Mutations in a minibinder against a four helix bundle protein

The binder covered a mostly helical surface of the four helix bundle protein from Terrabacteria group bacterium ANGP1, where glycines and alanines lay among larger hydrophobic residues, bordered by polar and charged groups. The 79-residue minibinder met this surface with its second and third helices and the loop between them.

Target sequence: MESMDLVEQVYQASRTFPRREDFGLTSQMRRAAVSVSANIAEGCGRYHTREFIQFLYTSRGSLFELMTLLDLSARLKYLADTEYMVLREKCEGILAGLSALLRSLEARIR

Starting binder sequence: DVIKEFKKYAKKLKNAMENSKDSAEYEEILKIFDSASELIEEFEKGDEGYGEDPKKFLEFLMRFFIRKMKKLIEDLENQ

Folding the sequences together gives this model.
Amino acid sequence: MESMDLVEQVYQASRTFPRREDFGLTSQMRRAAVSVSANIAEGCGRYHTREFIQFLYTSRGSLFELMTLLDLSARLKYLADTEYMVLREKCEGILAGLSALLRSLEARIR
Amino acid sequence: DVIKEFKKYAKKLKNAMENSKDSAEYEEILKIFDSASELIEEFEKGDEGYGEDPKKFLEFLMRFFIRKMKKLIEDLENQ
Repeated sequence: MESMDLVEQVYQASRTFPRREDFGLTSQMRRAAVSVSANIAEGCGRYHTREFIQFLYTSRGSLFELMTLLDLSARLKYLADTEYMVLREKCEGILAGLSALLRSLEARIR
Repeated sequence: DVIKEFKKYAKKLKNAMENSKDSAEYEEILKIFDSASELIEEFEKGDEGYGEDPKKFLEFLMRFFIRKMKKLIEDLENQ
């Protein structure tokens, strides 16, 4: 499961973050990663395509938040460059799929 | 694989809802399926530099809808 795979990878990568970040950056990154999947699942539980679209937009917002926090983590040297590149590329792939789906669904409901 | 499984449960759901006046939910699920399957094919054909991640995301999403259809079928059968 690709978006759950992202959550697991974010948890693993953030295990080495400084303990002072336990309730700061580490917590924020993990919440953002979980929110990506949680909003997709919530949207799938709705009956109307318009509601599904709204949850997809919320999921995309969480994905953008996660990408920003990954960039910050790399700049602070909390993430090795190789870990950062892997996570960043995965987020970009999910974003491409999610954005394409949103465009297609928006076109169908007009 | 996931597309074949989707079609299987979509057919079962359509049959289960034949005695129901509410076909709108089935039509909504079909819209999502059509969009996702077309995009999976486009990402498979294209060299967009994303690898398999967009396809895997779309397949993950389709599995949520397969689970939703299974639940709806069970609910209709247990009325």

All structures and outcomes were computed, and none was measured experimentally. Each candidate was made from and compared with the template, the best design up to that point. Mutated residues always belonged to the binder.

1. The first candidate had methionine in place of Ser35, valine in place of Leu39, alanine in place of Gly46 and tyrosine in place of Asp53. Ser35 had hydrogen-bonded to target Ser104 and Arg108, Leu39 had touched target Ala100 and Leu101, and Asp53 had paired with target Lys90; Gly46 had no steady partner. The prediction was a large impairment. No reliable pose emerged, and no single mutation could be blamed.

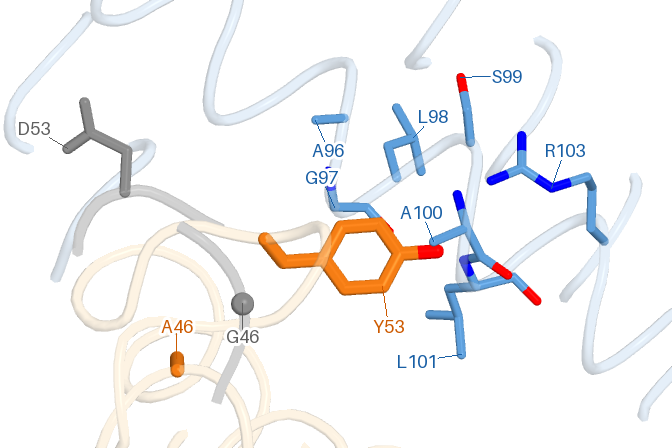
Tyrosine in place of Asp53 and alanine in place of Gly46, overlaid on the template pose near target Ala96, Gly97 and Ala100 (old side chains gray, new orange, target blue). These views use one predicted model apiece and draw its polar contacts as dashes; the text follows the consensus of the predictions, so the two can differ.

2. Isoleucine in place of Phe60 removed a third-helix ring that had rested on target Met1. Introducing it was predicted to lower binding. The binder could not be placed confidently, so a need for the ring's broader surface remained an inference.

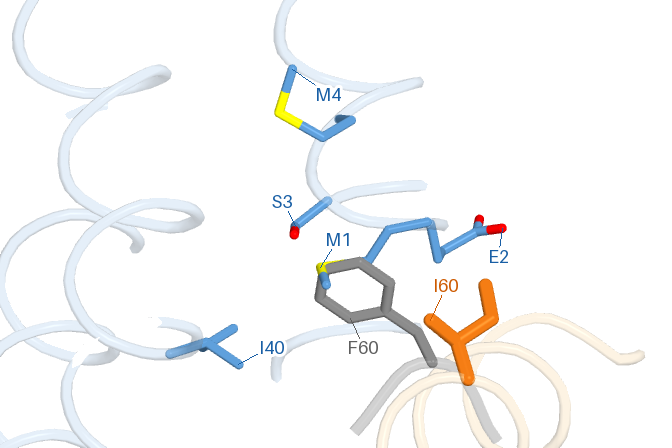
Isoleucine in place of Phe60, with target Met1, Met4 and Ile40.

3. Tyrosine in place of Phe43 accompanied methionine in place of Phe57. Phe43 had covered target Gly97 and Ala100, and Phe57 had nestled among target Ile40, Ile94, Gly97 and Leu98. The variant was expected to associate far less readily than the template. Its pose was unresolved, but this hydrophobic patch may have disfavored the added hydroxyl or the lost ring.

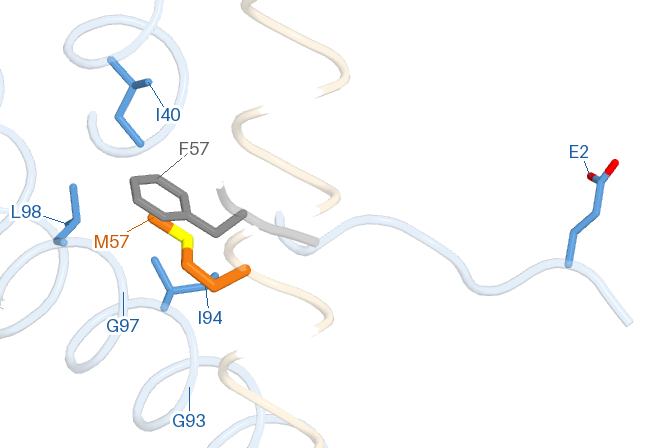
Methionine in place of Phe57, with target Ile40, Ile94 and Leu98.

4. This candidate carried glutamate in place of Asp34, glycine in place of Tyr50, glutamate in place of Pro54 and methionine in place of Lys56. Asp34 had grazed target Arg108, Tyr50 and Pro54 had shared target Gly93, and Lys56 had touched target Glu2. The computed effect was an impairment. No dependable pose was found; poorer packing around target Gly93 was one possible cause.

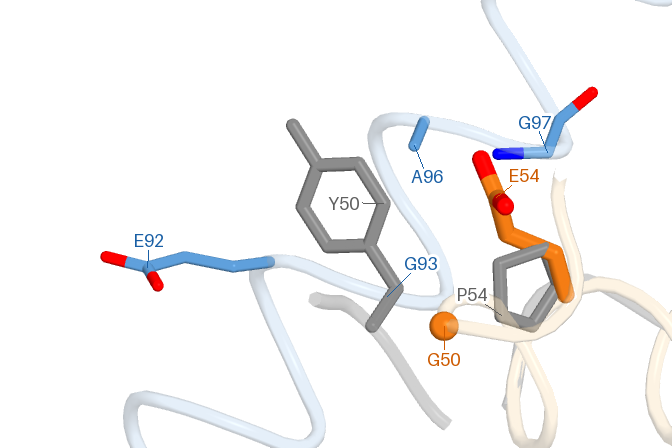
Glutamate in place of Pro54 and glycine in place of Tyr50, with target Glu92, Gly93 and Ala96.

5. Tyrosine in place of Phe64 and glutamine in place of Phe65 altered neighbors that together had covered target Ala41, Cys44 and Phe52. Introducing them was predicted to lower binding sharply. The new contacts were uncertain, though both mutations added polarity opposite a nonpolar surface.

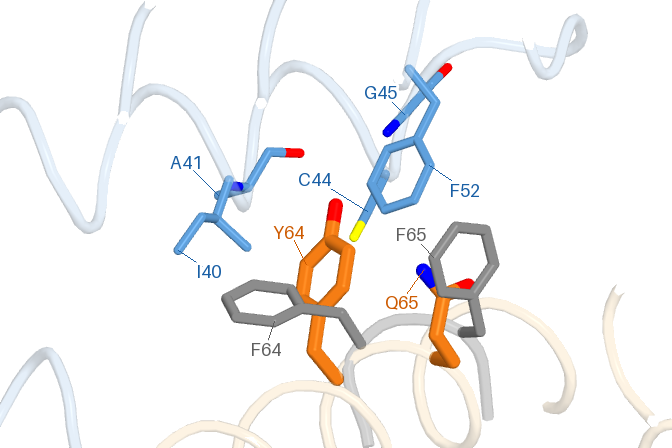
Tyrosine in place of Phe64 and glutamine in place of Phe65, overlaid on the template pose near target Ala41, Cys44 and Phe52.

6. The mutations were tryptophan in place of Asp34, aspartate in place of Glu38, isoleucine in place of Pro54 and valine in place of Phe57. Glu38 had formed a salt bridge with target Arg108, which Asp34 grazed, while Pro54 and Phe57 had covered target Gly93 and Gly97, respectively. The modelled variant associated far less readily. It lacked a credible pose, possibly because shorter side chains at 38 or 57 missed their partners.

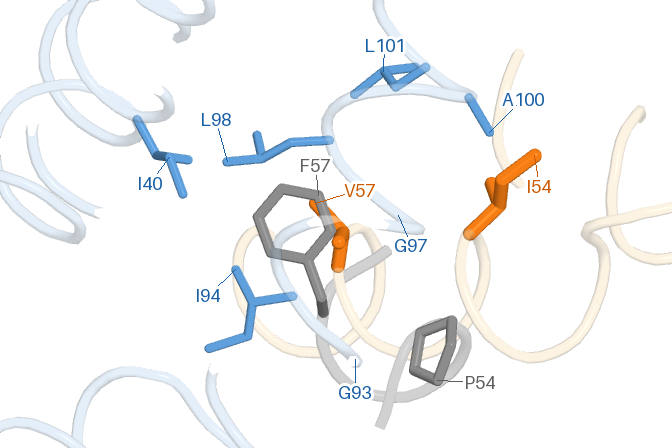
Valine in place of Phe57 and isoleucine in place of Pro54, with target Gly93, Ile94 and Gly97.

7. Valine in place of Ile32 came with tyrosine in place of Asp53. Ile32 had touched target Phe52, and Asp53 had paired with target Lys90 while lying near the like charge of target Glu2. The prediction was a large improvement, and this candidate became the template. Val32 retained the contact, and Tyr53 lay against target Glu89, Lys90 and Gly93. Added packing and relieved repulsion plausibly outweighed the lost salt bridge, although neither mutation was tested alone.

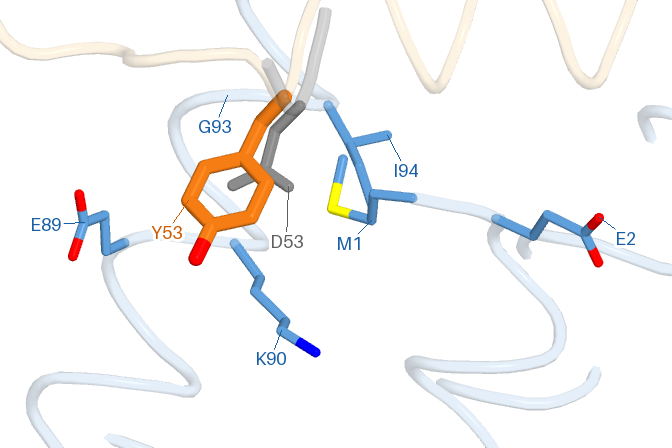
Tyrosine in place of Asp53, with target Glu2, Glu89, Lys90 and Gly93.

8. Glutamate in place of Leu39 and histidine in place of Phe57 changed residues seated on target Ala100 and Leu101 and around target Gly97, respectively. Introducing them was expected to lower binding greatly. No pose was secure; burying charged or polar groups here was probably costly.

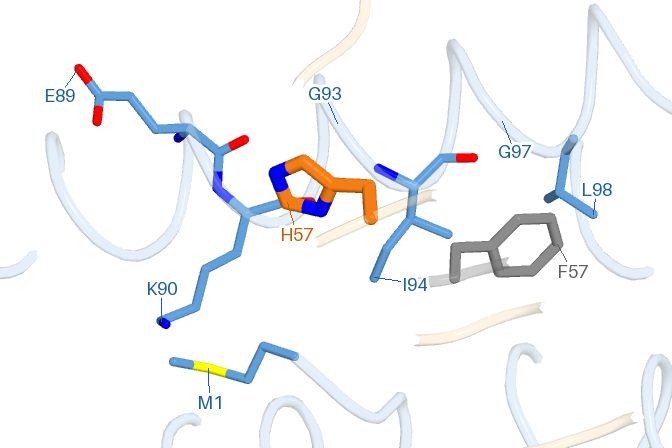
Histidine in place of Phe57, with target Ile94, Gly97 and Leu98.

9. This candidate had aspartate in place of Glu28, valine in place of Tyr53 and tyrosine in place of both Lys56 and Phe60. Glu28 had hydrogen-bonded to target Thr49, Tyr53 had covered target Glu89, Lys90 and Gly93, Phe60 had skimmed the target's N-terminus and Ile40, and Lys56 had no steady partner. Predicted association was far weaker. In a shifted pose, Asp28, Val53 and Tyr60 met target His48, Gly97 and Ile40, respectively, while Tyr56 stayed free. The lost hydrogen bonds and ring at 53 may have contributed.

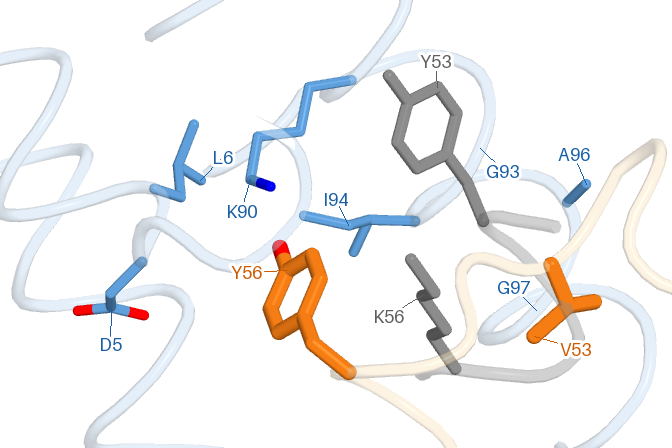
Valine in place of Tyr53 and tyrosine in place of Lys56, with target Lys90, Gly93 and Gly97.

10. Leucine in place of Val32, which had touched target Phe52, accompanied methionine in place of the unengaged Lys56. The computed result was a large impairment. Met56 remained free, while Leu32 additionally reached target Leu105, which binder Ser35 no longer touched. This suggested crowding by the larger side chain.

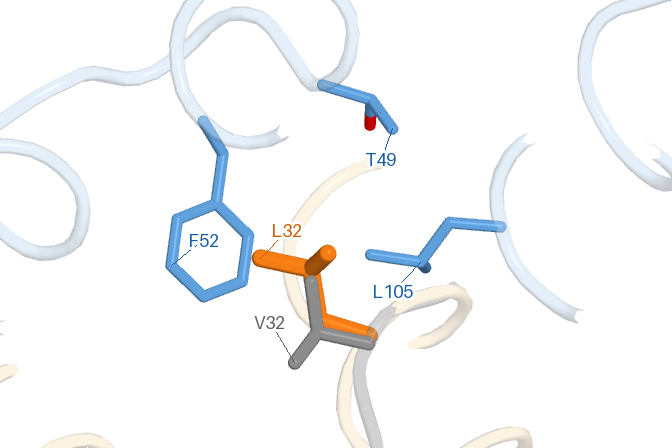
Leucine in place of Val32, with target Thr49, Phe52 and Leu105.

11. Arginine in place of Glu59 reversed a third-helix charge with no steady target contact. Introducing it was predicted to lower binding greatly. Arg59 also found no partner, although binder Phe43 left target Gly97 and Ala100. Contacts at the mutated position did not explain the result.

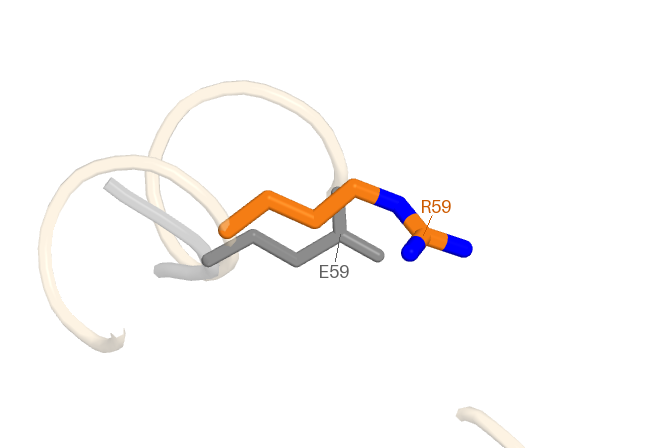
Arginine in place of Glu59, with no target residue close enough to draw.

12. Glutamate in place of Lys31 changed a second-helix residue that had only brushed target Thr49, Leu105 and Arg108. The variant was predicted to associate more readily and became the template. Glu31 hydrogen-bonded to target Thr49, as did the backbone of binder Glu28. These bonds, and removal of a positive charge near target Arg108, probably helped.

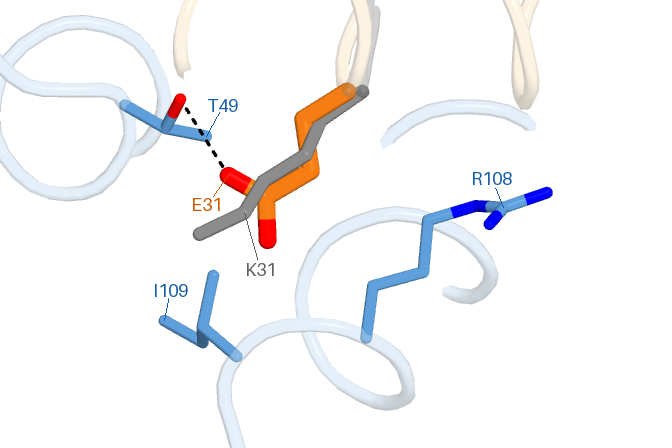
Glutamate in place of Lys31, with target Thr49, Arg108 and Ile109.

13. The mutations were histidine in place of Ser35, phenylalanine in place of Leu39, methionine in place of Pro54 and glutamine in place of Lys68. Ser35 had bonded to target Ser104 and Arg108, and Lys68 to the backbone of target Cys44 and Arg46; Leu39 and Pro54 had rested on target Ala100 and Gly93. The prediction was a large impairment. No reliable pose remained, perhaps because bulkier residues held the helices apart.

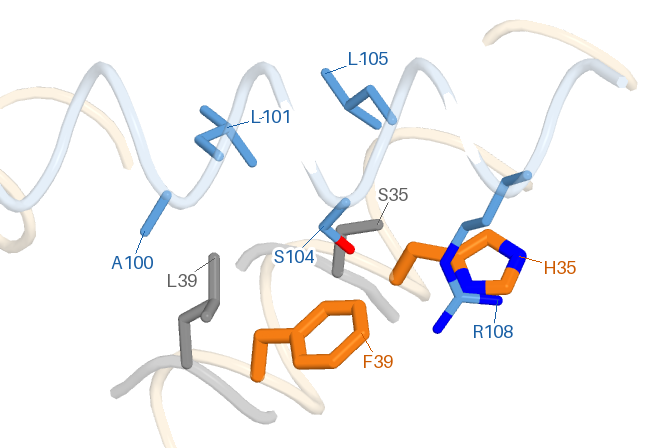
Phenylalanine in place of Leu39 and histidine in place of Ser35, overlaid on the template pose near target Ala100, Ser104 and Arg108.

14. Glutamate in place of Pro54 altered the contact with target Gly93. Introducing it alone was expected to lower binding severely. The pose was unresolved, but a carboxylate would likely be poorly accommodated against glycine, which offered no compensating charge.

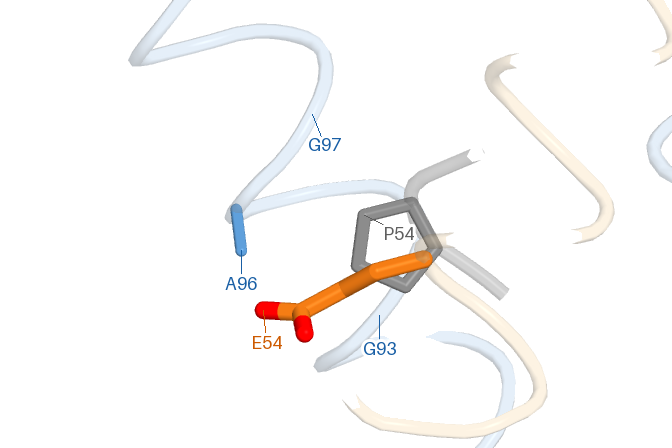
Glutamate in place of Pro54, with target Gly93, Ala96 and Gly97.

15. This candidate combined valine in place of both Leu39 and Leu61, methionine in place of Lys56 and arginine in place of Glu59. Leu39 had touched target Ala100 and Leu101, Leu61 target Ile40, Phe52 and Leu101, and Lys56 target Glu2; Glu59 had been free. The modelled variant associated more readily and became the template. Val39, Val61 and Met56 kept target Ala100, Leu101 and Glu2, respectively, and Arg59 stayed free. Binder Glu38 gained a hydrogen bond to target Ser104, and binder Phe43 reached target Ala96. The smaller valines may have let the helices settle closer, but contributions were inseparable, and arginine at 59 had fared badly alone.

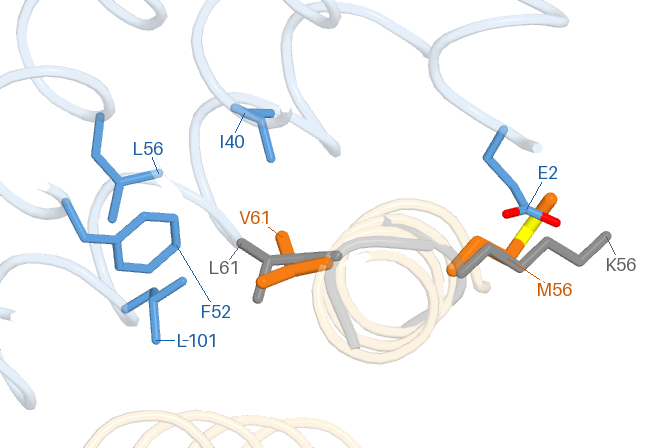
Valine in place of Leu61 and methionine in place of Lys56, with target Glu2, Ile40, Phe52 and Leu101.

16. Phenylalanine in place of Leu58 enlarged a residue lying on target Gly97 and Leu101. The computed effect was a large impairment. Phe58 kept only the glycine contact, and binder Glu28 and Glu31 lost hydrogen bonds to target Thr49, suggesting that the added bulk disturbed the fit some distance away.

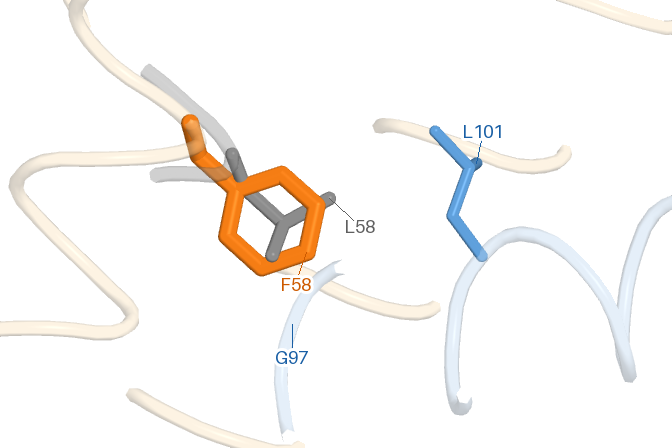
Phenylalanine in place of Leu58, with target Gly97 and Leu101.

17. Methionine in place of Ser35 removed the hydroxyl bonded to target Ser104 and Arg108. The variant was predicted to associate far less readily. Met35 merely grazed target Leu105 and Arg108, and bonds to target Tyr47 and Thr49 were also lost. The site apparently suited a small polar residue.

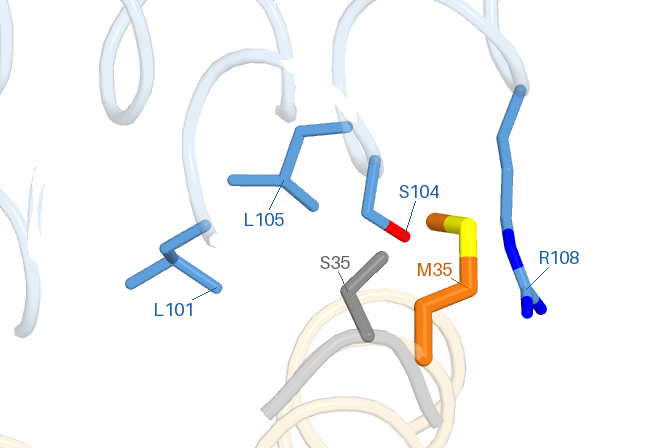
Methionine in place of Ser35, with target Ser104, Leu105 and Arg108.

Candidate 15 was the best design overall, with predicted binding far better than at the start. It carried Glu31, Val32, Val39, Tyr53, Met56, Arg59 and Val61.

Final binder sequence: DVIKEFKKYAKKLKNAMENSKDSAEYEEILEVFDSASEVIEEFEKGDEGYGEYPKMFLRFVMRFFIRKMKKLIEDLENQ

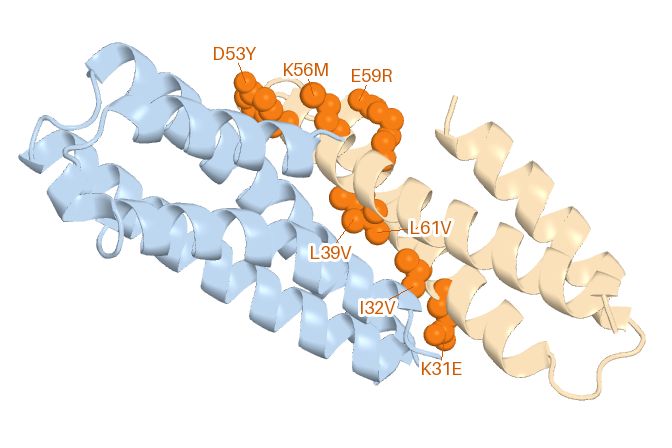
The final complex, with the target pale blue, the binder pale orange and side chains differing from the start as orange spheres.

The predictions favored a hydrophobic center, with binder Phe43, Pro54, Phe57 and Leu58 over the target's Gly93 to Leu101 stretch, and binder Phe60, Phe64 and Phe65 across target Ile40, Cys44 and Phe52. Tyrosine at binder position 53 and compact valines at 32, 39 and 61 were favored in particular combinations. At the edges, the preferred binder offered hydrogen bonds or salt bridges: Glu28 and Glu31 to target Thr49, Ser35 and Glu38 to target Ser104 and Arg108, and Lys68 to the target backbone. Single mutations argued against methionine at 35, glutamate at 54, phenylalanine at 58, isoleucine at 60 and an unaccompanied arginine at 59. Combined mutations suggested, less directly, that a binder should keep Phe57 and avoid adding polar groups to the hydrophobic center.